# Side-chain replacements in a minibinder against ribosomal protein bL9

The target is large ribosomal subunit protein bL9 from Candidatus Wolfebacteria.

Target sequence: MRIILLREIKGLGNKFDIKQVKDGYARNFLIPQGLAKIATEQTIKELEAQKAAWSKEEQEIKNKLETLAEELSGQEFKFTLKTGKKGEIFGSVTRDDIKNKLSMPNIEVNLERPIKTLGEHQVEIDLGKEMKALIRIIIEPLQP

Starting binder sequence: SDEEEMKRLFKELQKLYEEFKKAKSDEEARRLAKIMLKILRKMLAILRRTGKATYEQVVLMYQVIRAIRPYQGQ

Computed backbone of the complex, before any changes:
């Protein structure tokens, strides 16, 4: 009997795998417990339609996120820090300062220590584990 | 409006996602995943219709669709 697995079963297969099993095993164990359903032309078509719809939905969201990440990476984000007469720098740019500047409080900013130097800095942000952007932080002196 | 509906859906999805991350059983996680998928699909429909979403909205949608992948199907 061909069946579609509805869950991962160790030693048998992964969720949505189609497997050939003994009829008694399917009828007395897998199907009554909701672990599988009979693989028919109709149920296989439904399964493949579900997989295609999910893949399409995930790809659409990923594509939109990639578009936004590219837009973000094409931008410069300017900060100012006060300077002294001898060029000493007062203050710093923190992870939270960057989150606020981007208006994205829920992203992860890969910054080990606050930035305390003028000029251009590249900072990596994590947008969803597999999606990262490298943004440009420009720190300019605030003239007295 | 579509913008107000998207903001409402985002807040609801965010709340459910925090609950999902704290779920103590597979049954609770599976129940939350079903609800979150319905909300995510409403957000996606709005995104398709308007072409507009904030960065936070798209990030959350991506995080959720990935997190609930193990619970997909019936």
């Amino acid at each position: 009997m061909r069946i579609i697995l509805l869950r991962e079963i160790k030693g048998l297969g992964n969720k949505f795998d189609i497997k050939q099993v003994k009829d008694g095993y399917a009828r007395n164990f897998l199907i009554p417990q909701g672990l599988a359903k009979i693989a028919t032309e109709q149920t296989i078509k439904e399964l493949e339609a579900q997989k295609a719809a999910w893949s399409k939905e995930e790809q659409e969201i990923k594509n939109k996120l990639e578009t936004l990440a590219e837009e973000l990476s094409g931008q410069e984000f300017k900060f100012t820090l006060k300077t002294g007469k001898k060029g000493e720098i007062f203050g710093s740019v923190t992870r939270d300062d960057i989150k606020n500047k981007l208006s994205m409080p829920n992203i992860e900013v890969n910054l080990e220590r606050p930035i305390k130097t003028l000029g251009e800095h590249q900072v990596e942000i994590d947008l969803g584990k597999e999606m990262k952007a490298l943004i440009r932080i420009i720190i300019e002196p605030l003239q007295p | 409006s579509d913008e107000e509906e998207m903001k409402r859906l985002f807040k609801e999805l965010q709340k459910l996602y925090e609950e999902f991350k704290k779920a103590k059983s597979d049954e609770e996680a599976r129940r939350l995943a079903k609800i979150m998928l319905k909300i995510l699909r409403k957000m996606l429909a709005i995104l398709r219709r308007t072409g507009k979403a904030t960065y936070e909205q798209v990030v959350l949608m991506y995080q959720v669709i990935r997190a609930i992948r193990p619970y997909q199907g019936q």

All structures and changes in binding described here are computed predictions, not laboratory measurements.

## Design 1: arginine 41 to lysine, arginine 48 to tyrosine

In the binder's second helix, Arg41 and Arg48 form salt bridges with target Glu57 and Glu60, respectively. The double replacement underperforms the start by a wide margin in silico and yields no reliable pose. Weaker charge pairing at either site may be responsible.

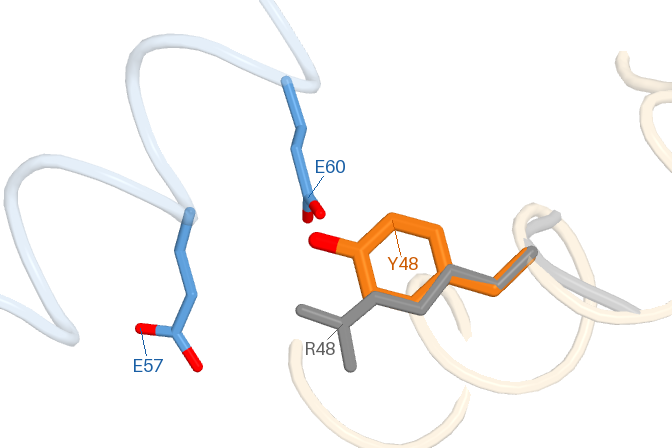
Arginine 48 to tyrosine, overlaid on the earlier pose near target Glu57 and Glu60, with the old side chain gray, the new one orange and target residues blue. In every panel, a dashed line is a polar contact in that particular model; only those that persist from model to model count as bonds in the text.

## Design 2: leucine 47 to lysine, isoleucine 65 to valine

Binder Leu47 lies against target Lys64, while Ile65, in the third helix, meets target Trp54, Glu57, Glu58 and Ile61. This design also greatly underperforms the start and cannot be placed with confidence. Repulsion between lysines and poorer packing by the smaller valine are both plausible causes.

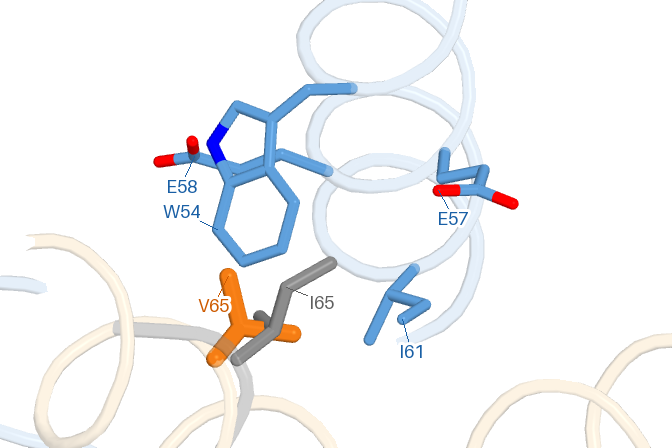
Isoleucine 65 to valine, overlaid on the earlier pose beside target Trp54, Glu57, Glu58 and Ile61.

## Design 3: arginine 69 to valine

Binder Arg69 rests on target Trp54 and pairs with target Glu58. In silico the replacement matches the start, which remains the running best. Valine only grazes the target, but binder Asp26 gains a salt bridge to target Arg7, possibly offsetting the lost one.

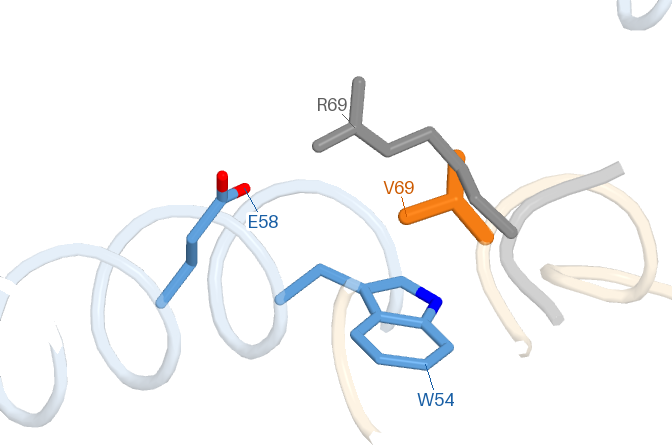
Arginine 69 to valine, with target Trp54 and Glu58.

## Design 4: arginine 48 to isoleucine, glutamine 72 to phenylalanine

Binder Arg48 pairs with target Glu60, and Gln72, in the binder's tail, touches target Trp54. The design underperforms severely in silico, with no dependable pose. Like design 1, it removes the Arg48 salt bridge, a suspected cause that neither design isolates.

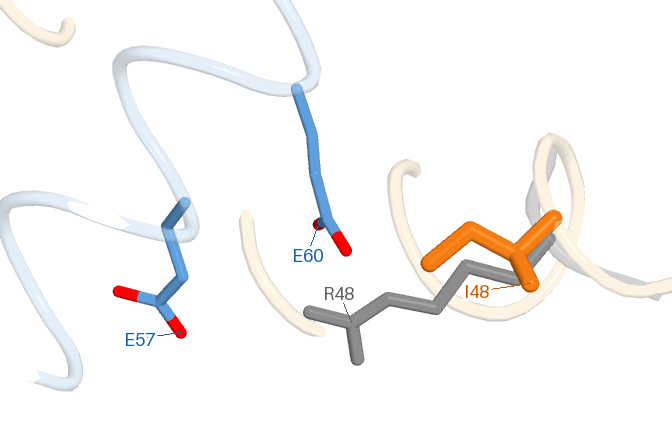
Arginine 48 to isoleucine, overlaid on the earlier pose near target Glu57 and Glu60.

## Design 5: glutamine 14 to leucine, glutamate 56 to glutamine, arginine 66 to histidine

Binder Gln14 brushes target Asn106, Glu56 contacts target Pro105, and Arg66 forms a salt bridge with target Glu130. Together the replacements outperform the start in silico, and all three carry forward.

Leu14 has no stable partner, Gln56 meets target Ser103, and His66 lies against target Lys129 and Glu58, hydrogen bonding to the latter. Binder Val59 and Tyr62 also gain contacts along target Leu127 to Lys129. The third helix may sit more snugly, though no single replacement can be credited.

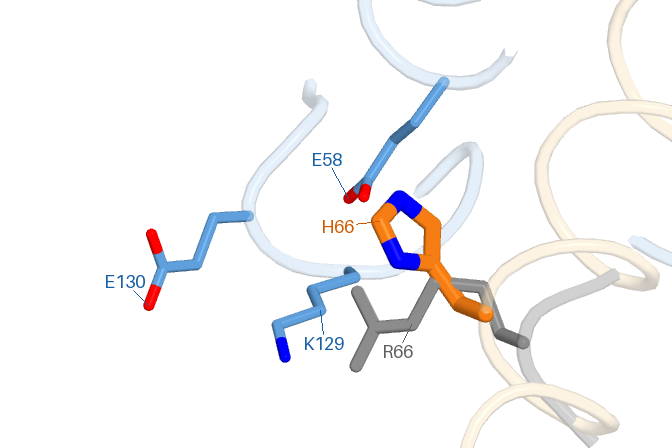
Arginine 66 to histidine, with target Glu58, Lys129 and Glu130.

## Design 6: tyrosine 62 to glutamine, tyrosine 71 to glutamate

Binder Tyr62 spans target Ile61, Lys62, Leu65, Gly128, Lys129 and Met131, whereas Tyr71 only skims target Lys15. This pair underperforms the running best in silico. Gln62 retains only target Ile61, and binder His66 loses target Glu58. Since Glu71 stays peripheral, losing the broad ring at 62 and its hydrogen bond to the target backbone is the likelier cause.

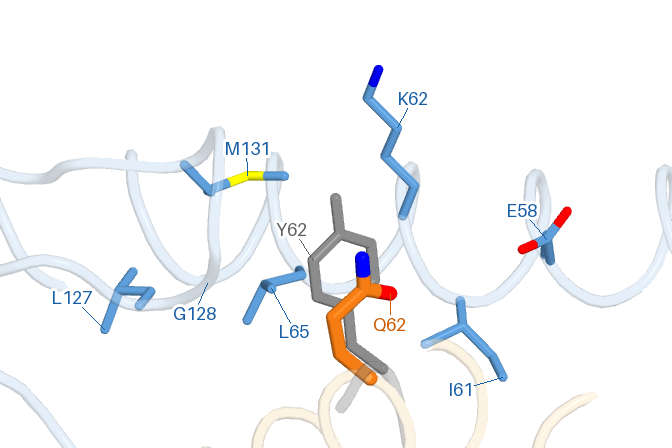
Tyrosine 62 to glutamine, with target residues including Ile61, Lys62, Leu65 and Met131.

## Design 7: methionine 6 to glutamine, histidine 66 to arginine, glycine 73 to phenylalanine

Binder Met6 makes no lasting contact, His66 bonds to target Glu58, and Gly73 grazes target Phe16 and Gln50. Computed performance is about level, and nothing carries forward. Arg66 pairs with target Glu58 and Glu130, while Phe73 covers target Phe16, Leu47, Gln50, Lys51 and Trp54. Contacts lost by binder Tyr62 and Gln72 may cancel these gains.

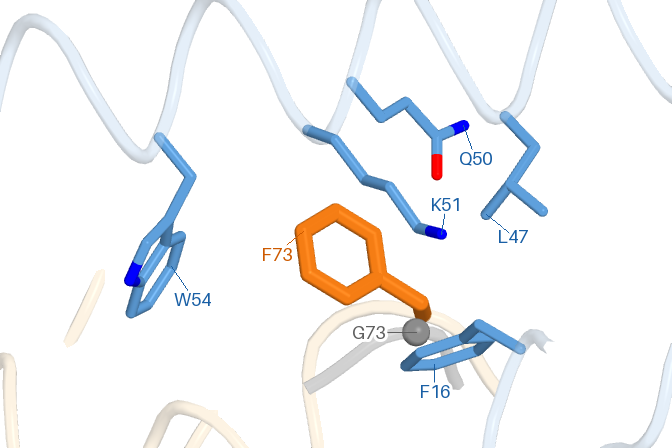
Glycine 73 to phenylalanine, with target Phe16, Leu47, Gln50, Lys51 and Trp54.

## Design 8: leucine 37 to isoleucine, methionine 61 to arginine

Binder Leu37 scarcely reaches target Trp54, and Met61 sits on target Ile61. In silico the design underperforms heavily. No reliable pose emerges, but placing a charge against hydrophobic isoleucine is a plausible liability.

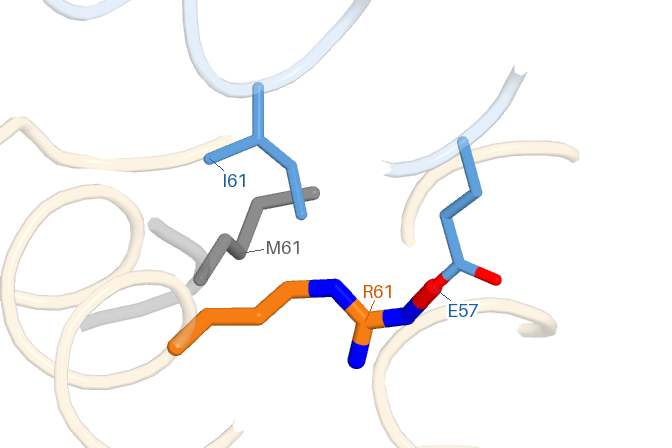
Methionine 61 to arginine, with target Glu57 and Ile61.

## Design 9: histidine 66 to glutamine, glutamine 72 to isoleucine

Binder His66 contacts target Glu58 and Lys129; Gln72 touches target Trp54 and makes a backbone hydrogen bond with target Lys15. The design roughly ties the running best in silico and is not kept. Ile72 makes only glancing contacts, while Gln66 preserves the hydrogen bond to Glu58, which may matter more than the ring.

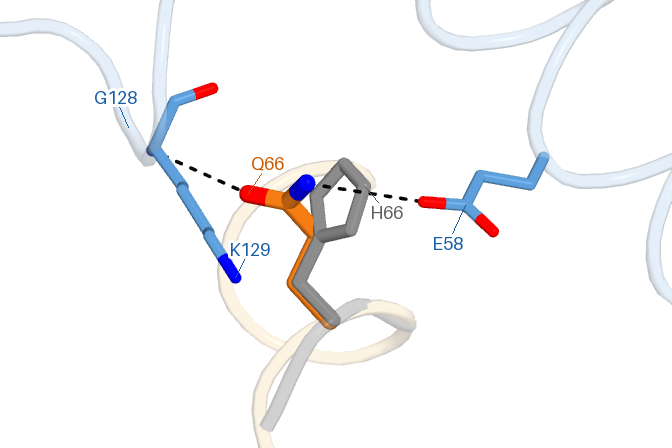
Histidine 66 to glutamine, with target Glu58, Gly128 and Lys129.

## Design 10: valine 59 to alanine, glutamine 72 to glutamate

Binder Val59 leans on target Leu127, and Gln72 on target Trp54. Predicted binding is essentially unchanged, so the running best stands. Glu72 still reaches Trp54, and the looser packing of Ala59 appears tolerable here.

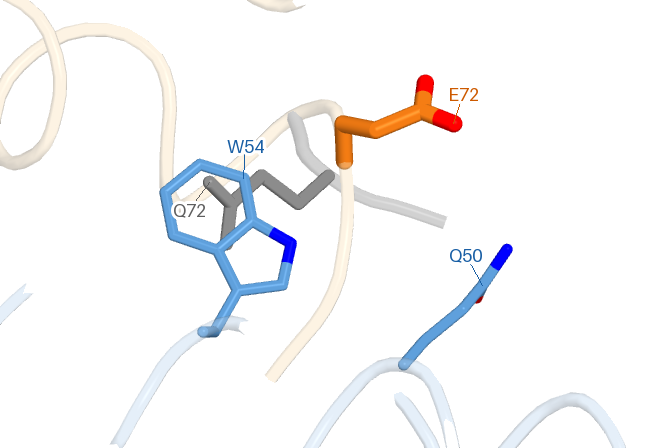
Glutamine 72 to glutamate, with target Gln50 and Trp54.

## Design 11: arginine 41 to lysine

Binder Arg41 both lies along target Glu57 and forms a salt bridge with it. Although the charge is conserved, this design underperforms sharply in silico. Lysine hardly reaches Glu57, and binder Leu40 loses target Ile61. Arginine's length and forked hydrogen-bonding group probably matter, and their loss could suffice to explain design 1.

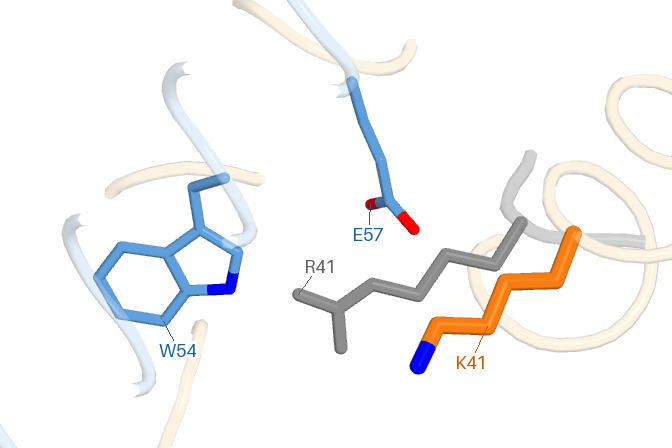
Arginine 41 to lysine, with target Trp54 and Glu57.

## Design 12: arginine 69 to tyrosine, glutamine 72 to isoleucine

Binder Arg69 pairs with target Glu58, while Gln72 contacts target Lys15 and Trp54. The combination outperforms the running best in silico and takes its place.

Both new side chains meet Trp54, and Ile72 also reaches target Phe16 and Lys51. Binder Ile65 and His66 gain contacts with Trp54, and Asp26 pairs with target Arg7. Enclosing the tryptophan's largely nonpolar ring probably helps. Ile72 comes with no gain in design 9, suggesting that Tyr69 or the pairing matters.

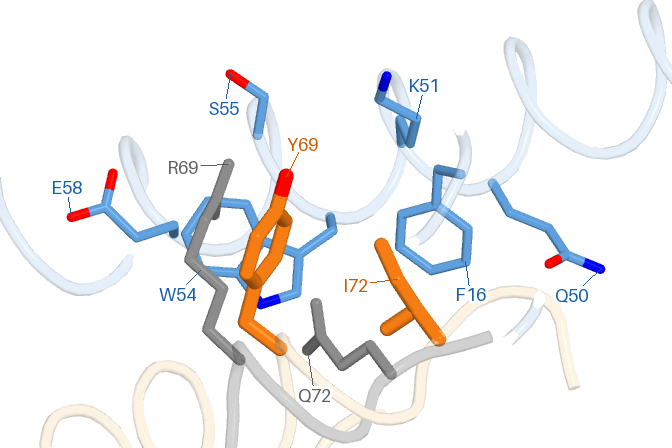
Arginine 69 to tyrosine and glutamine 72 to isoleucine, with target residues including Phe16, Lys51, Trp54 and Glu58.

## Design 13: valine 59 to alanine, histidine 66 to asparagine

Binder Val59 touches target Leu127, and His66 now contacts target Trp54, Glu58 and Lys129. The design underperforms in silico. Ala59 makes faint contacts, and Asn66 keeps only Lys129. Because alanine is tolerated in design 10, the likelier cause is the lost hydrogen bond to Glu58, a residue that histidine, glutamine and arginine can each reach.

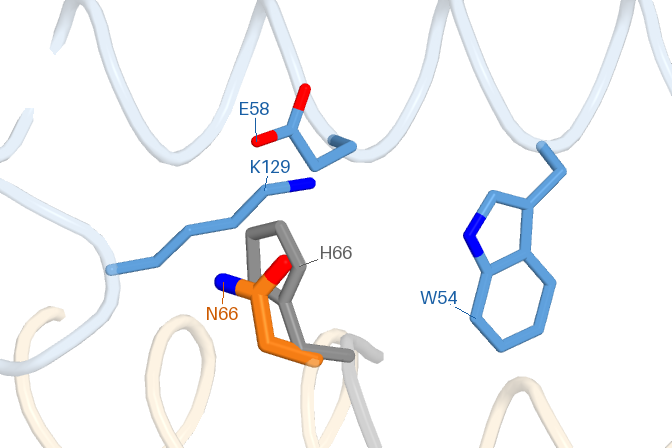
Histidine 66 to asparagine, with target Trp54, Glu58 and Lys129.

## Design 14: aspartate 26 to glutamate, tyrosine 62 to glutamine, isoleucine 65 to valine

Binder Asp26 pairs with target Arg7, while Tyr62 and Ile65 cover the target helix between Trp54 and Leu65. This design underperforms by a large margin in silico. Glu26 loses the salt bridge, Gln62 keeps only marginal contacts, and Val65 gives up target Glu57 and a backbone hydrogen bond to Trp54. Thinner central packing would fit designs 2 and 6, although the effects cannot be separated.

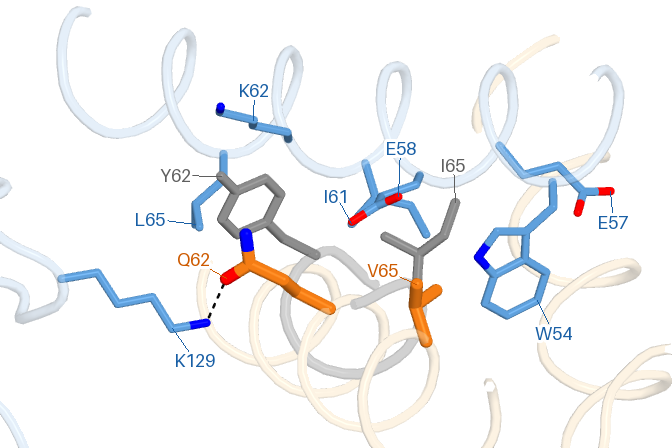
Tyrosine 62 to glutamine and isoleucine 65 to valine, with target residues including Trp54, Glu57, Ile61 and Leu65.

## Design 15: arginine 30 to tryptophan, glutamine 56 to lysine, glycine 73 to methionine

Binder Arg30 sits near the like-charged target Arg7, Gln56 touches target Ser103, and Gly73 makes backbone hydrogen bonds with target Lys37 and Gln50. The result is on par in silico and is not retained. Trp30 removes the like-charge pairing, Lys56 contacts target Met104 to Asn106, and Met73 meets target Phe16, Leu47 and Gln50. Binder Ile72 loses Phe16, so the tail may simply trade contacts.

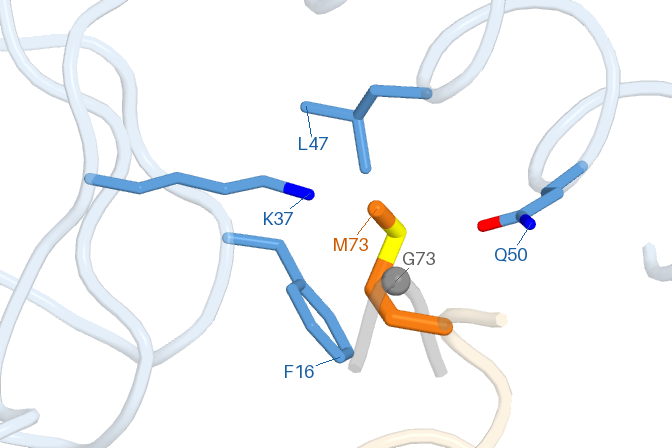
Glycine 73 to methionine, with target Phe16, Lys37, Leu47 and Gln50.

## Design 16: tyrosine 55 to isoleucine

Early in the third helix, binder Tyr55 contacts target Leu68, Leu72 and Met104 and hydrogen bonds to target Glu71. The replacement outperforms the running best in silico and carries forward. Ile55 keeps only the two leucines, so added contacts do not explain the gain. A compact aliphatic side chain may fit this nonpolar patch better.

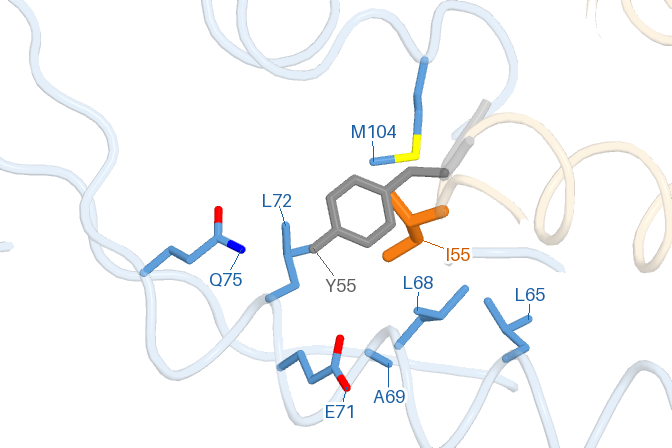
Tyrosine 55 to isoleucine, with target residues including Leu68, Glu71, Leu72 and Met104.

## Design 17: isoleucine 55 to tyrosine, tyrosine 69 to isoleucine

Binder Ile55 rests on target Leu68 and Leu72, and Tyr69 on target Trp54. In silico this design greatly underperforms the running best. Tyr55 adds target Glu71, Gln75 and Met104, Ile69 meets target Gln50 instead of Trp54, and binder Asp26 loses its salt bridge. Undoing the gain at 55 and removing the ring at 69 may both contribute.

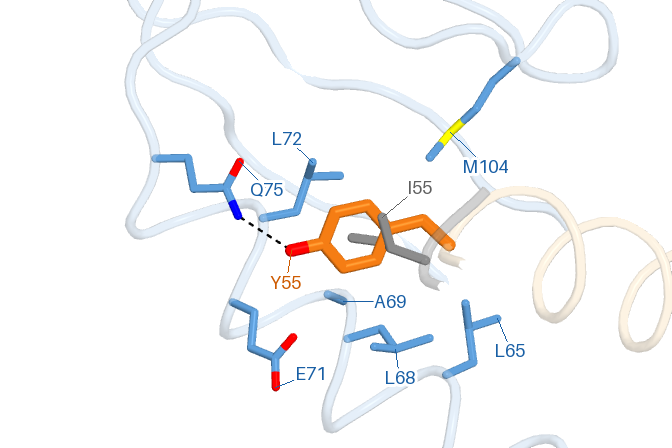
Isoleucine 55 to tyrosine, with target residues including Leu68, Glu71, Leu72, Gln75 and Met104.

## The combined replacements

Design 16 is the overall best and far outperforms the start in silico. Its replacements give the binder Leu14, Ile55, Gln56, His66, Tyr69 and Ile72.

Final binder sequence: SDEEEMKRLFKELLKLYEEFKKAKSDEEARRLAKIMLKILRKMLAILRRTGKATIQQVVLMYQVIHAIYPYIGQ

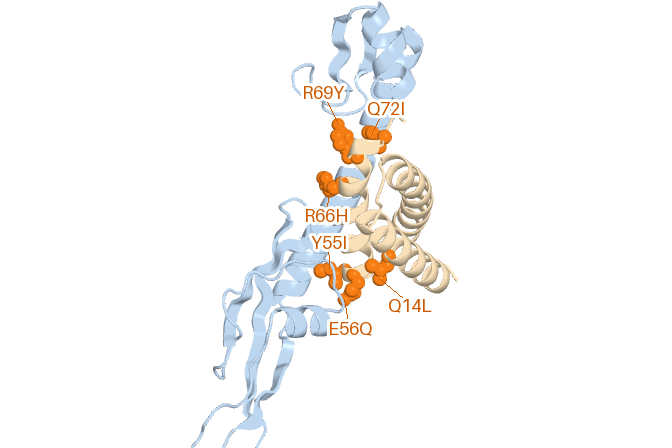
The final complex, with the target pale blue, the binder pale orange and side chains that differ from the start as orange spheres.

## What the predictions favor

The modelled interface runs mainly along the target helix from Trp54 to Leu72. Facing its acidic residues, the predictions favor arginine at binder position 41 for target Glu57 and, less certainly, at 48 for target Glu60. Position 66 appears to need a polar side chain that reaches target Glu58.

For packing, they favor binder Ile55 against the target leucines, Tyr62 and Ile65 at the center, and Tyr69 together with Ile72 around target Trp54. Binder positions 56 and 73 seem more permissive, and extra contacts there come with no net gain in designs 7 and 15.

The predictions argue most directly against lysine at binder position 41. With less certainty, because these replacements come in combinations, they disfavor smaller side chains at 62 and 65, asparagine at 66, and positive charges in place of binder Leu47 or Met61.